The target was ureidoglycolate hydrolase from Archangiaceae, and the sequence used may represent a single domain of the enzyme. The binding site spread across helices, strands and loops, mixing small alanine and glycine residues with charged side chains and a histidine.

Target sequence: MIRPKREALTAAAFAGFGDVVEVPEQGGRLINSGTAWRFDDVASLALDKNGGRALLSLFRVQPARLPLRCTRLERHPMSSQLFLPIGGLPFLVVVAHGHDAPDPATLRVFVTNGHQGVNYAPGTWHHPAIALDTVTDFLVLGRADARPDDNCDELPFPGEAVVEIS

Starting design, an 82-residue minibinder: NIAELERWIFDQKIGIKFVERKIKEFKERLAAVLKASGGKPTPKQAAEIEAYTNKIATLKATKKELQAMLADTEKRLAEAKS

Predicted structure:
């Protein structure tokens, strides 16, 4: 039984899994005669490989019962997938590396600070969205696939491994 | 403990590689818009040049942070093995 500790979500810690979606401290451009700051390229979107189209969804996620027993993860090898909470709520992000299957020894648990979302890079193993204390709505930007089975792998950890998420 | 530190080193090295690839991508985008502008960027091109330059700087800062994290984790691993 593997029991990863929660880590604060930062761009550096998450760099091997994707992007942290947040308002940057610097690099914006003042627009609209001084009433807005614009920040481009906050996430590396990959939504159109092999004829896919962008799909904007809303997910209404029930709060998780923790500790959670995690036995499998999913990935989208053909696309990125962005999750941004509506309402300023913290949530958990569970990711792993792995070539043919998710590697439970690489699994990380991040907690967000209420002002952050994530954009999973193509192929990043992840757990479905985990809401904490209350129902949490997420804006989700992903890919509508002409062949849906080509862009979703969902696999158990090798050796029947179990990860406890708290 | 030693296994956990080895996992962090693995993650940090992967993260550095991903950030390096992003830096290369934005440098290529910057070079392309500079070439297309011919030294006389339109307002749209000027905004792109500024945005790509700022993004590269941010990614370089993230890479530097990862390298510091890696160095610290490697030091902790060496201490744990001694």
């Amino acid at each position: 039984m593997i029991r990863p500790k929660r880590e604060a979500l930062t761009a550096a810690a998450f760099a091997g899994f994707g992007d942290v979606v947040e308002v940057p401290e610097q690099g914006g451009r003042l627009i609209n005669s001084g009433t807005a700051w614009r920040f481009d390229d906050v996430a590396s979107l990959a939504l159109d490989k092999n004829g896919g189209r962008a799909l904007l969804s809303l997910f209404r996620v029930q709060p998780a019962r923790l500790p959670l027993r995690c036995t499998r993860l999913e990935r989208h090898p053909m696309s990125s997938q962005l999750f941004l909470p509506i309402g300023g709520l913290p949530f958990l992000v569970v990711v792993a590396h792995g070539h043919d299957a998710p590697d439970p020894a690489t699994l990380r648990v991040f907690v967000t600070n209420g002002h952050q979302g994530v954009n999973y890079a193509p192929g990043t193993w992840h757990h479905p969205a985990i809401a904490l204390d209350t129902v949490t709505d997420f804006l989700v930007l992903g890919r509508a696939d002409a062949r849906p089975d080509d862009n979703c792998d969902e696999l158990p950890f090798p050796g029947e491994a179990v990860v406890e998420i708290s | 403990n030693i296994a956990e530190l080895e996992r962090w080193i693995f993650d940090q090295k992967i993260g550095i590689k991903f950030v390096e690839r992003k830096i290369k991508e934005f440098k290529e985008r910057l070079a392309a818009v500079l070439k297309a502008s011919g030294g006389k960027p339109t307002p749209k091109q000027a905004a792109e040049i500024e945005a790509y330059t700022n993004k590269i700087a941010t990614l370089k800062a993230t890479k530097k942070e990862l390298q510091a994290m890696l160095a610290d984790t490697e030091k902790r691993l060496a201490e744990a093995k001694s």

All structures and effects on binding described here were computed, not measured.

Two binder helices faced the site. The first ran from target Ala105, Arg108 and His97, past Gly16 and Asp19, to Asp41, while the second met target Arg29, Gly27, Asp41 and Ala12. Each candidate carried one substitution in the best design so far and was compared with that design.

The first candidate carried p.Asp11Leu. In the binder's first helix, Asp11 had made a hydrogen bond to target His97 and a salt bridge with target Arg108. The substitution was predicted to be roughly neutral and was not kept. The binder, however, adopted a different pose, with Leu11 against target Asp103 and Pro104. The similar outcome therefore did not mean that leucine could do the aspartate's job.

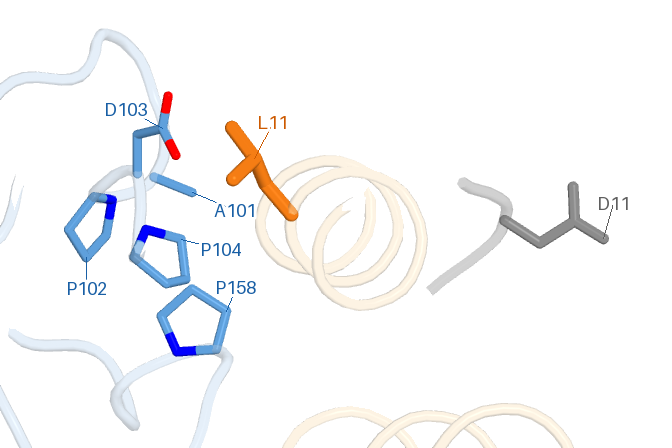
Binder p.Asp11Leu near target Asp103 and Pro104, with the old binder laid onto the new pose, the old side chain gray, the new one orange and target residues blue. Here and below, any dashes link polar atoms that lie close in one sampled model; some don't hold up in repeat predictions, and the text doesn't count them.

In p.Asp11Ile, the same links to target His97 and Arg108 were exchanged for a hydrophobic side chain that branches close to the backbone. This candidate was predicted to bind far more weakly and was discarded. No reliable pose emerged, so its contacts could not be read, but losing both polar links plausibly removed an anchor.

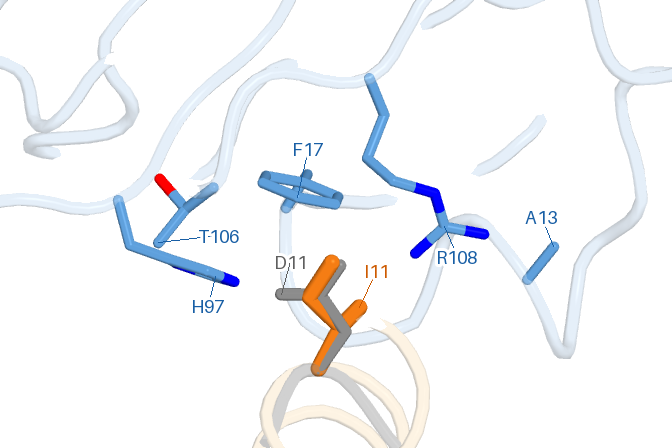
Binder p.Asp11Ile, laid onto the earlier design's pose, with target Phe17, His97 and Arg108.

Farther along the first helix, p.Phe18Met replaced a ring that had rested on target Ala15 and Gly16. The modelled interaction got stronger, and this became the best design so far. Met18 lay against Gly16 alone, so added contact did not explain the gain. Glycine leaves its backbone exposed, and a flexible methionine may have settled on that surface more comfortably than a rigid ring.

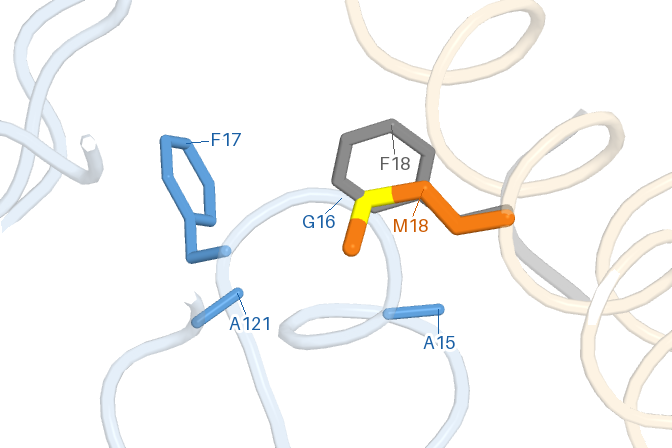
Binder p.Phe18Met beside target Ala15, Gly16, Phe17 and Ala121.

With Met18 in place, p.Asp11Leu was tried again, removing the binder's bonds to target His97 and Arg108. This time it was predicted to impair binding severely, and Asp11 stayed. The binder shifted to another pose, where Leu11 met the target stretch from Pro158 to Ala161. The same substitution could thus fare very differently in nearly identical designs, perhaps because the binder was poorly located without its aspartate.

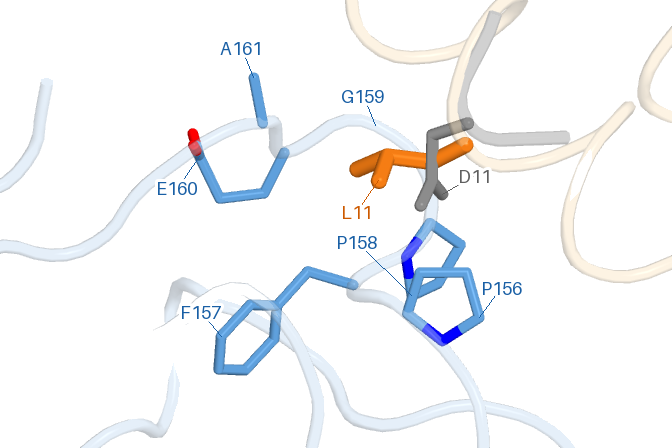
Binder p.Asp11Leu near target Pro158, Gly159, Glu160 and Ala161, with the old binder laid onto the new pose.

In the second helix, p.Met69Val shortened a residue that had only grazed target Ala12. The modelled interaction got much weaker, and the candidate was dropped. Val69 had no lasting target contact, and binder Asn54 lost its hydrogen bond to the backbone of target Gly27. Valine suits helices less well than methionine does, so it may have disturbed how this helix sat.

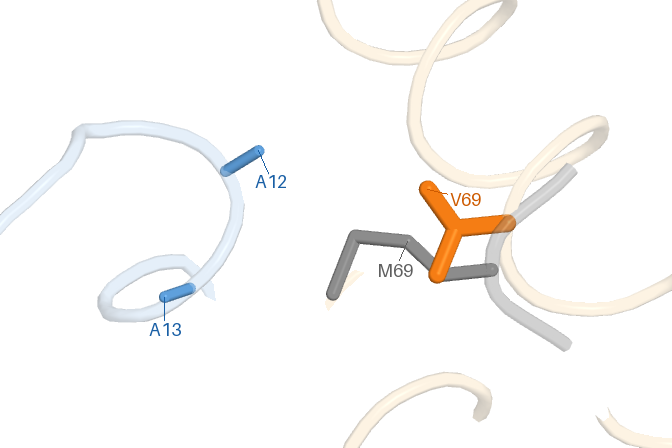
Binder p.Met69Val with target Ala12 and Ala13.

The substitution p.Gln12Tyr put a ring at a first-helix position that had no consistent contact with the target. Predicted binding was essentially unchanged, so Gln12 remained. Tyr12 brushed target Arg108, probably too lightly to matter. The bond from binder Asn54 to target Gly27 disappeared here too, which suggested that its loss alone did not explain the large penalty for Val69.

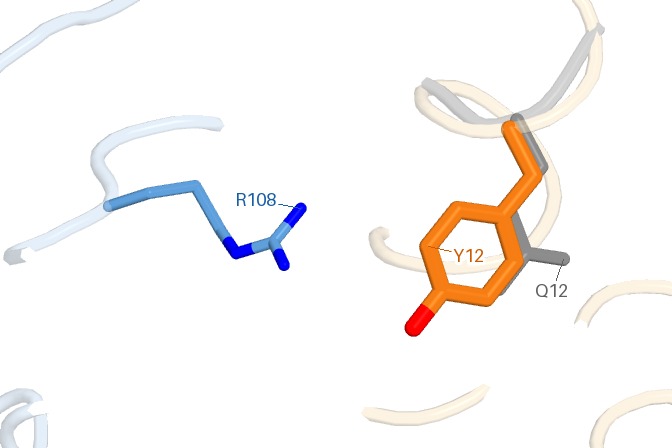
Binder p.Gln12Tyr beside target Arg108.

Another candidate, p.Asp11Phe, placed an aromatic ring where the binder's aspartate had engaged target His97 and Arg108. It was predicted to be about neutral and was not adopted. The pose changed again, bringing Phe11 against target Asp103 and Pro104. None of the hydrophobic replacements had confidently preserved the original arrangement, which pointed to a role for Asp11 in positioning the binder.

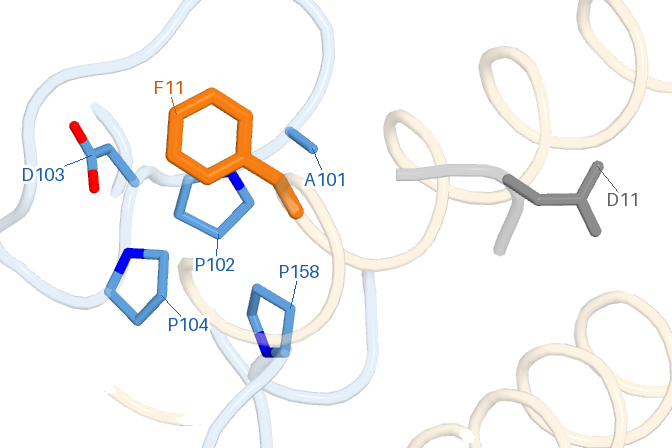
Binder p.Asp11Phe near target Asp103 and Pro104, with the old binder laid onto the new pose.

With p.Met18Tyr, a ring returned to the binder position where methionine had lain on target Gly16. The candidate was predicted to bind more weakly, and Met18 was retained. Tyr18 kept the Gly16 contact and also reached target Ala121. As with phenylalanine, touching more residues brought no advantage, possibly because a bulky ring fitted this surface awkwardly.

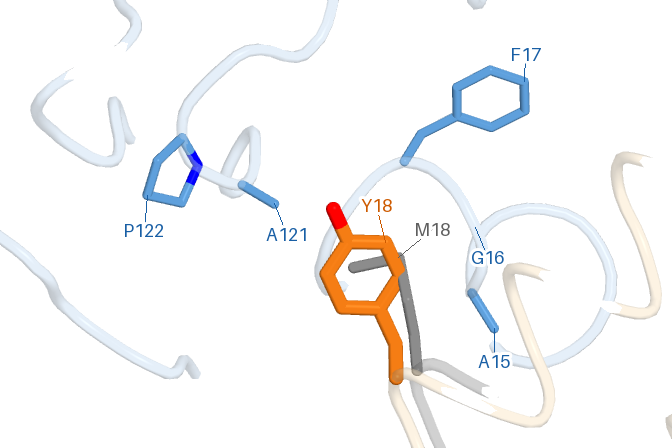
Binder p.Met18Tyr with target Ala15, Gly16, Ala121 and Pro122.

Next, p.Phe10Asp exchanged a first-helix ring that had leaned on target His97 for a short acidic side chain. The modelled interaction stayed about as strong, and the change was not carried forward. Asp10 found no stable partner on the target. The ring's contact therefore seemed to contribute little, even though it lay within the interface.

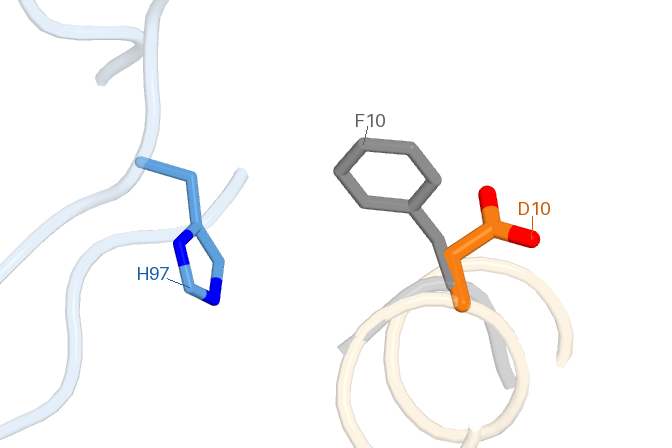
Binder p.Phe10Asp beside target His97.

The substitution p.Lys22Gln removed the charge from a first-helix lysine that had formed a salt bridge with target Asp19. It was predicted to be deleterious, so Lys22 stayed. Gln22 made only glancing contact with target Asp19 and Ser44. A neutral amide can form hydrogen bonds, but it probably could not replace the attraction between opposite charges.

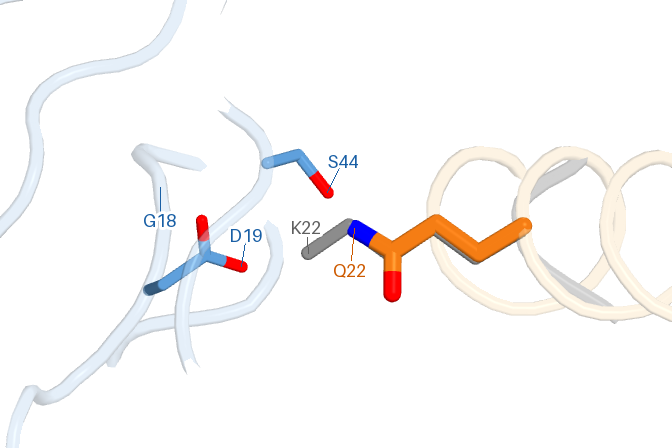
Binder p.Lys22Gln with target Gly18, Asp19 and Ser44.

In p.Met18Ile, the binder methionine on target Gly16 gave way to a branched residue of similar size. This was predicted to impair binding and was set aside. Ile18 only skimmed target Ala15 and Gly16. Taken with the two aromatic residues, the result suggested that hydrophobicity was not enough here, and that methionine offered a useful combination of reach and flexibility.

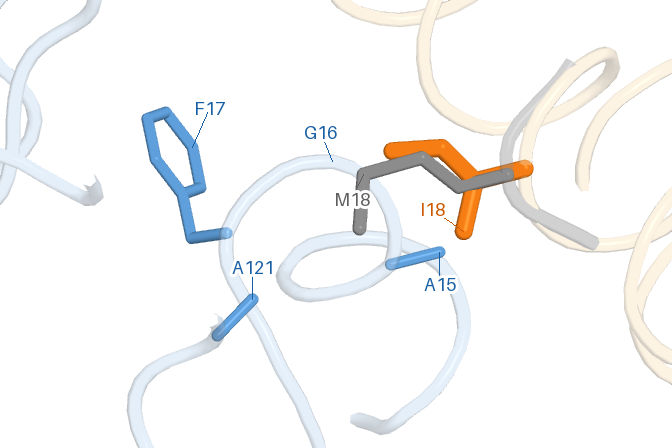
Binder p.Met18Ile beside target Ala15, Gly16, Phe17 and Ala121.

Back in the second helix, p.Met69Leu altered the methionine that had lightly touched target Ala12. The modelled interaction got weaker, though less so than with valine, and Met69 was kept. Leu69 also had no sustained target contact. Since leucine is comfortable in helices, helix preference could not explain both results. Methionine's length may have mattered, but so faint a contact left the cause uncertain.

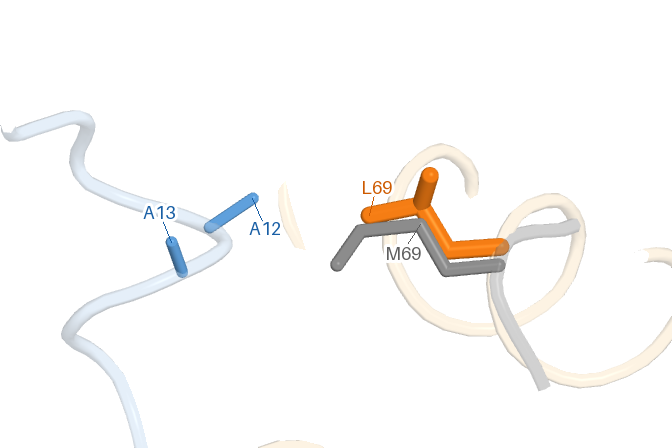
Binder p.Met69Leu with target Ala12 and Ala13.

The candidate with p.Phe26Tyr added a hydroxyl to a first-helix ring that had rested against target Asp41. It was predicted to bind more weakly and was not retained. Tyr26 still lay against Asp41, so the contacts did not explain the difference. One possibility was that the hydroxyl lost some access to water without gaining a bonding partner.

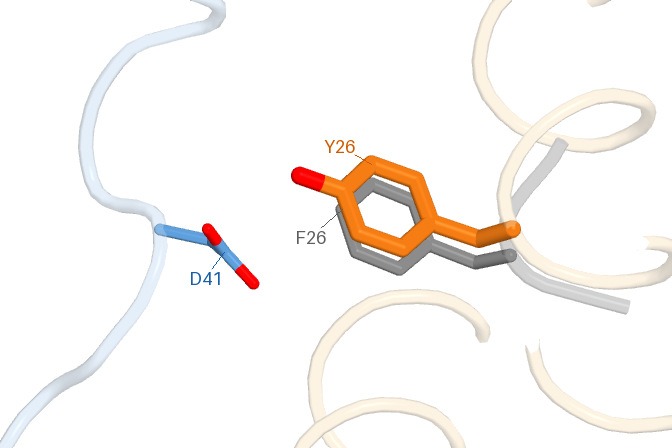
Binder p.Phe26Tyr beside target Asp41.

Near the start of the first helix, p.Arg7Met replaced an arginine that had sat against target Ala105. The substitution was predicted to improve binding, and it joined Met18 in the best design so far. Met7 contacted both Ala105 and Thr106 of the target. An uncharged chain probably suited their methyl groups, and it may also have relieved repulsion from nearby target Arg108.

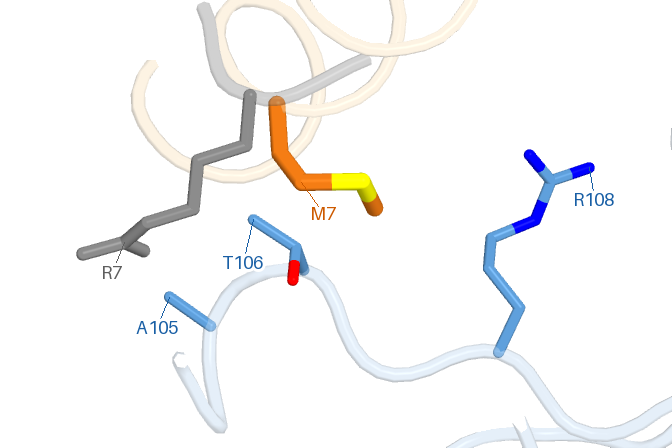
Binder p.Arg7Met with target Ala105, Thr106 and Arg108.

At the neighboring binder position, p.Trp8Tyr changed a tryptophan that had lain against target Glu7 and Arg108. This candidate was predicted to bind more tightly and became the best design so far. Tyr8 preserved the contact with Arg108 and formed a hydrogen bond to Glu7. The likely benefit was a ring that still packed well while presenting a polar group to an acceptor, something Tyr26 had not achieved.

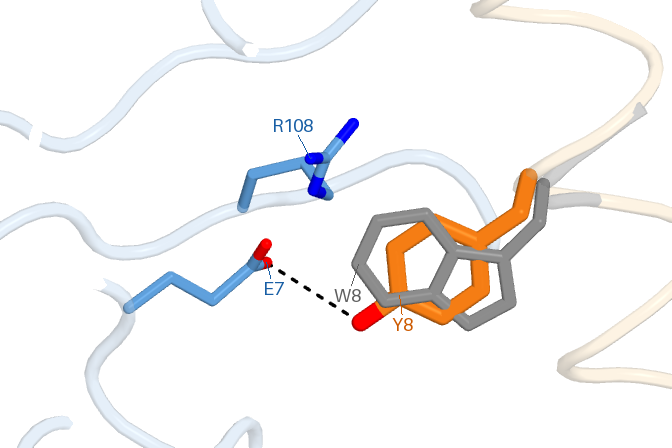
Binder p.Trp8Tyr beside target Glu7 and Arg108.

The substitution p.Ile14Asp introduced a charge where a first-helix isoleucine had nestled against target Gly16 and His97. It was predicted to be deleterious, and Ile14 remained. Asp14 scarcely reached either residue. Binder Phe10 also lost contact with target Thr106, as did binder Met18 with target Gly16, suggesting that isoleucine's hydrophobic bulk helped seat this whole stretch of helix.

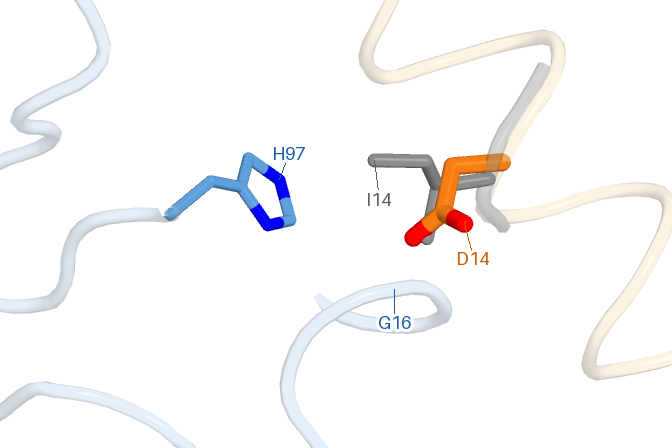
Binder p.Ile14Asp with target Gly16 and His97.

In the second helix, p.Thr62Ile put a more hydrophobic residue in place of a threonine that had rested on target Ala12. Predicted binding hardly changed, and Thr62 was kept. Ile62 touched target Ala11 as well as Ala12, but the extra contact apparently added little.

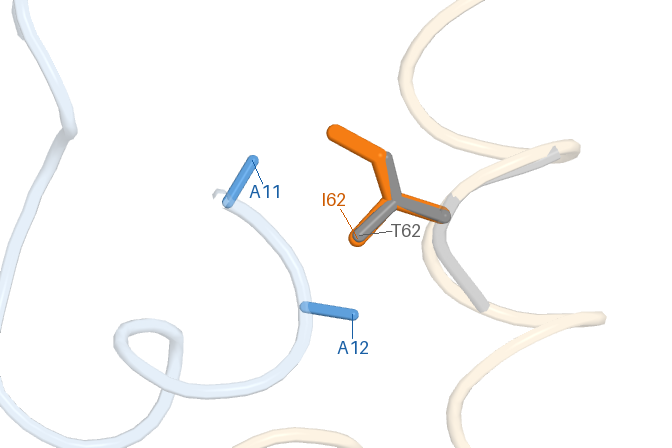
Binder p.Thr62Ile beside target Ala11 and Ala12.

The best design overall combined p.Phe18Met, p.Arg7Met and p.Trp8Tyr. It was predicted to bind far more tightly than the starting design, and its interface was modelled with confidence.

Final sequence: NIAELEMYIFDQKIGIKMVERKIKEFKERLAAVLKASGGKPTPKQAAEIEAYTNKIATLKATKKELQAMLADTEKRLAEAKS

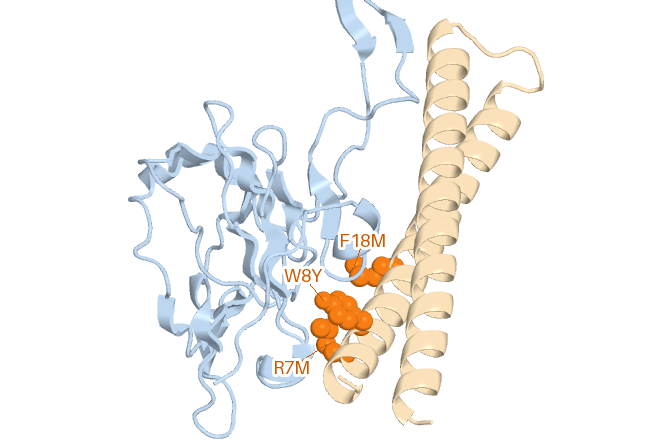
The whole final complex, with the target pale blue, the binder pale orange and the substituted side chains Met7, Tyr8 and Met18 as orange spheres.

For this target, the predictions favored a first helix that matched charges and fitted hydrophobic side chains around them. Binder Asp11 appeared to hold the pose through target His97 and Arg108, while binder Lys22 supplied a positive charge for target Asp19. Between them, the preferred binder residues were a hydrophobic Ile14 on target Gly16 and His97 and a flexible, unbranched Met18 on Gly16. An uncharged Met7, which ended up against target Thr106 and Arg108, and a Tyr8 bonded to target Glu7 completed that end of the helix. Binder positions 10, 12 and 62 each tolerated the one substitution tried.

Elsewhere, the predictions favored keeping binder Phe26 against target Asp41 and binder Met69 near target Ala12. Other contacts were present but never varied. Binder Arg29 and Lys55 engaged target Asp41, binder Asn54 bonded to target Gly27, binder Ala47 and Glu50 met target Arg29, and binder Glu65 and Leu66 covered target Ala12.

The changes to avoid in the binder, according to these predictions, were hydrophobic residues at 11, aspartate at 14, rings or branching at 18, loss of charge at 22, an added hydroxyl at 26 and shorter, branched side chains at 69.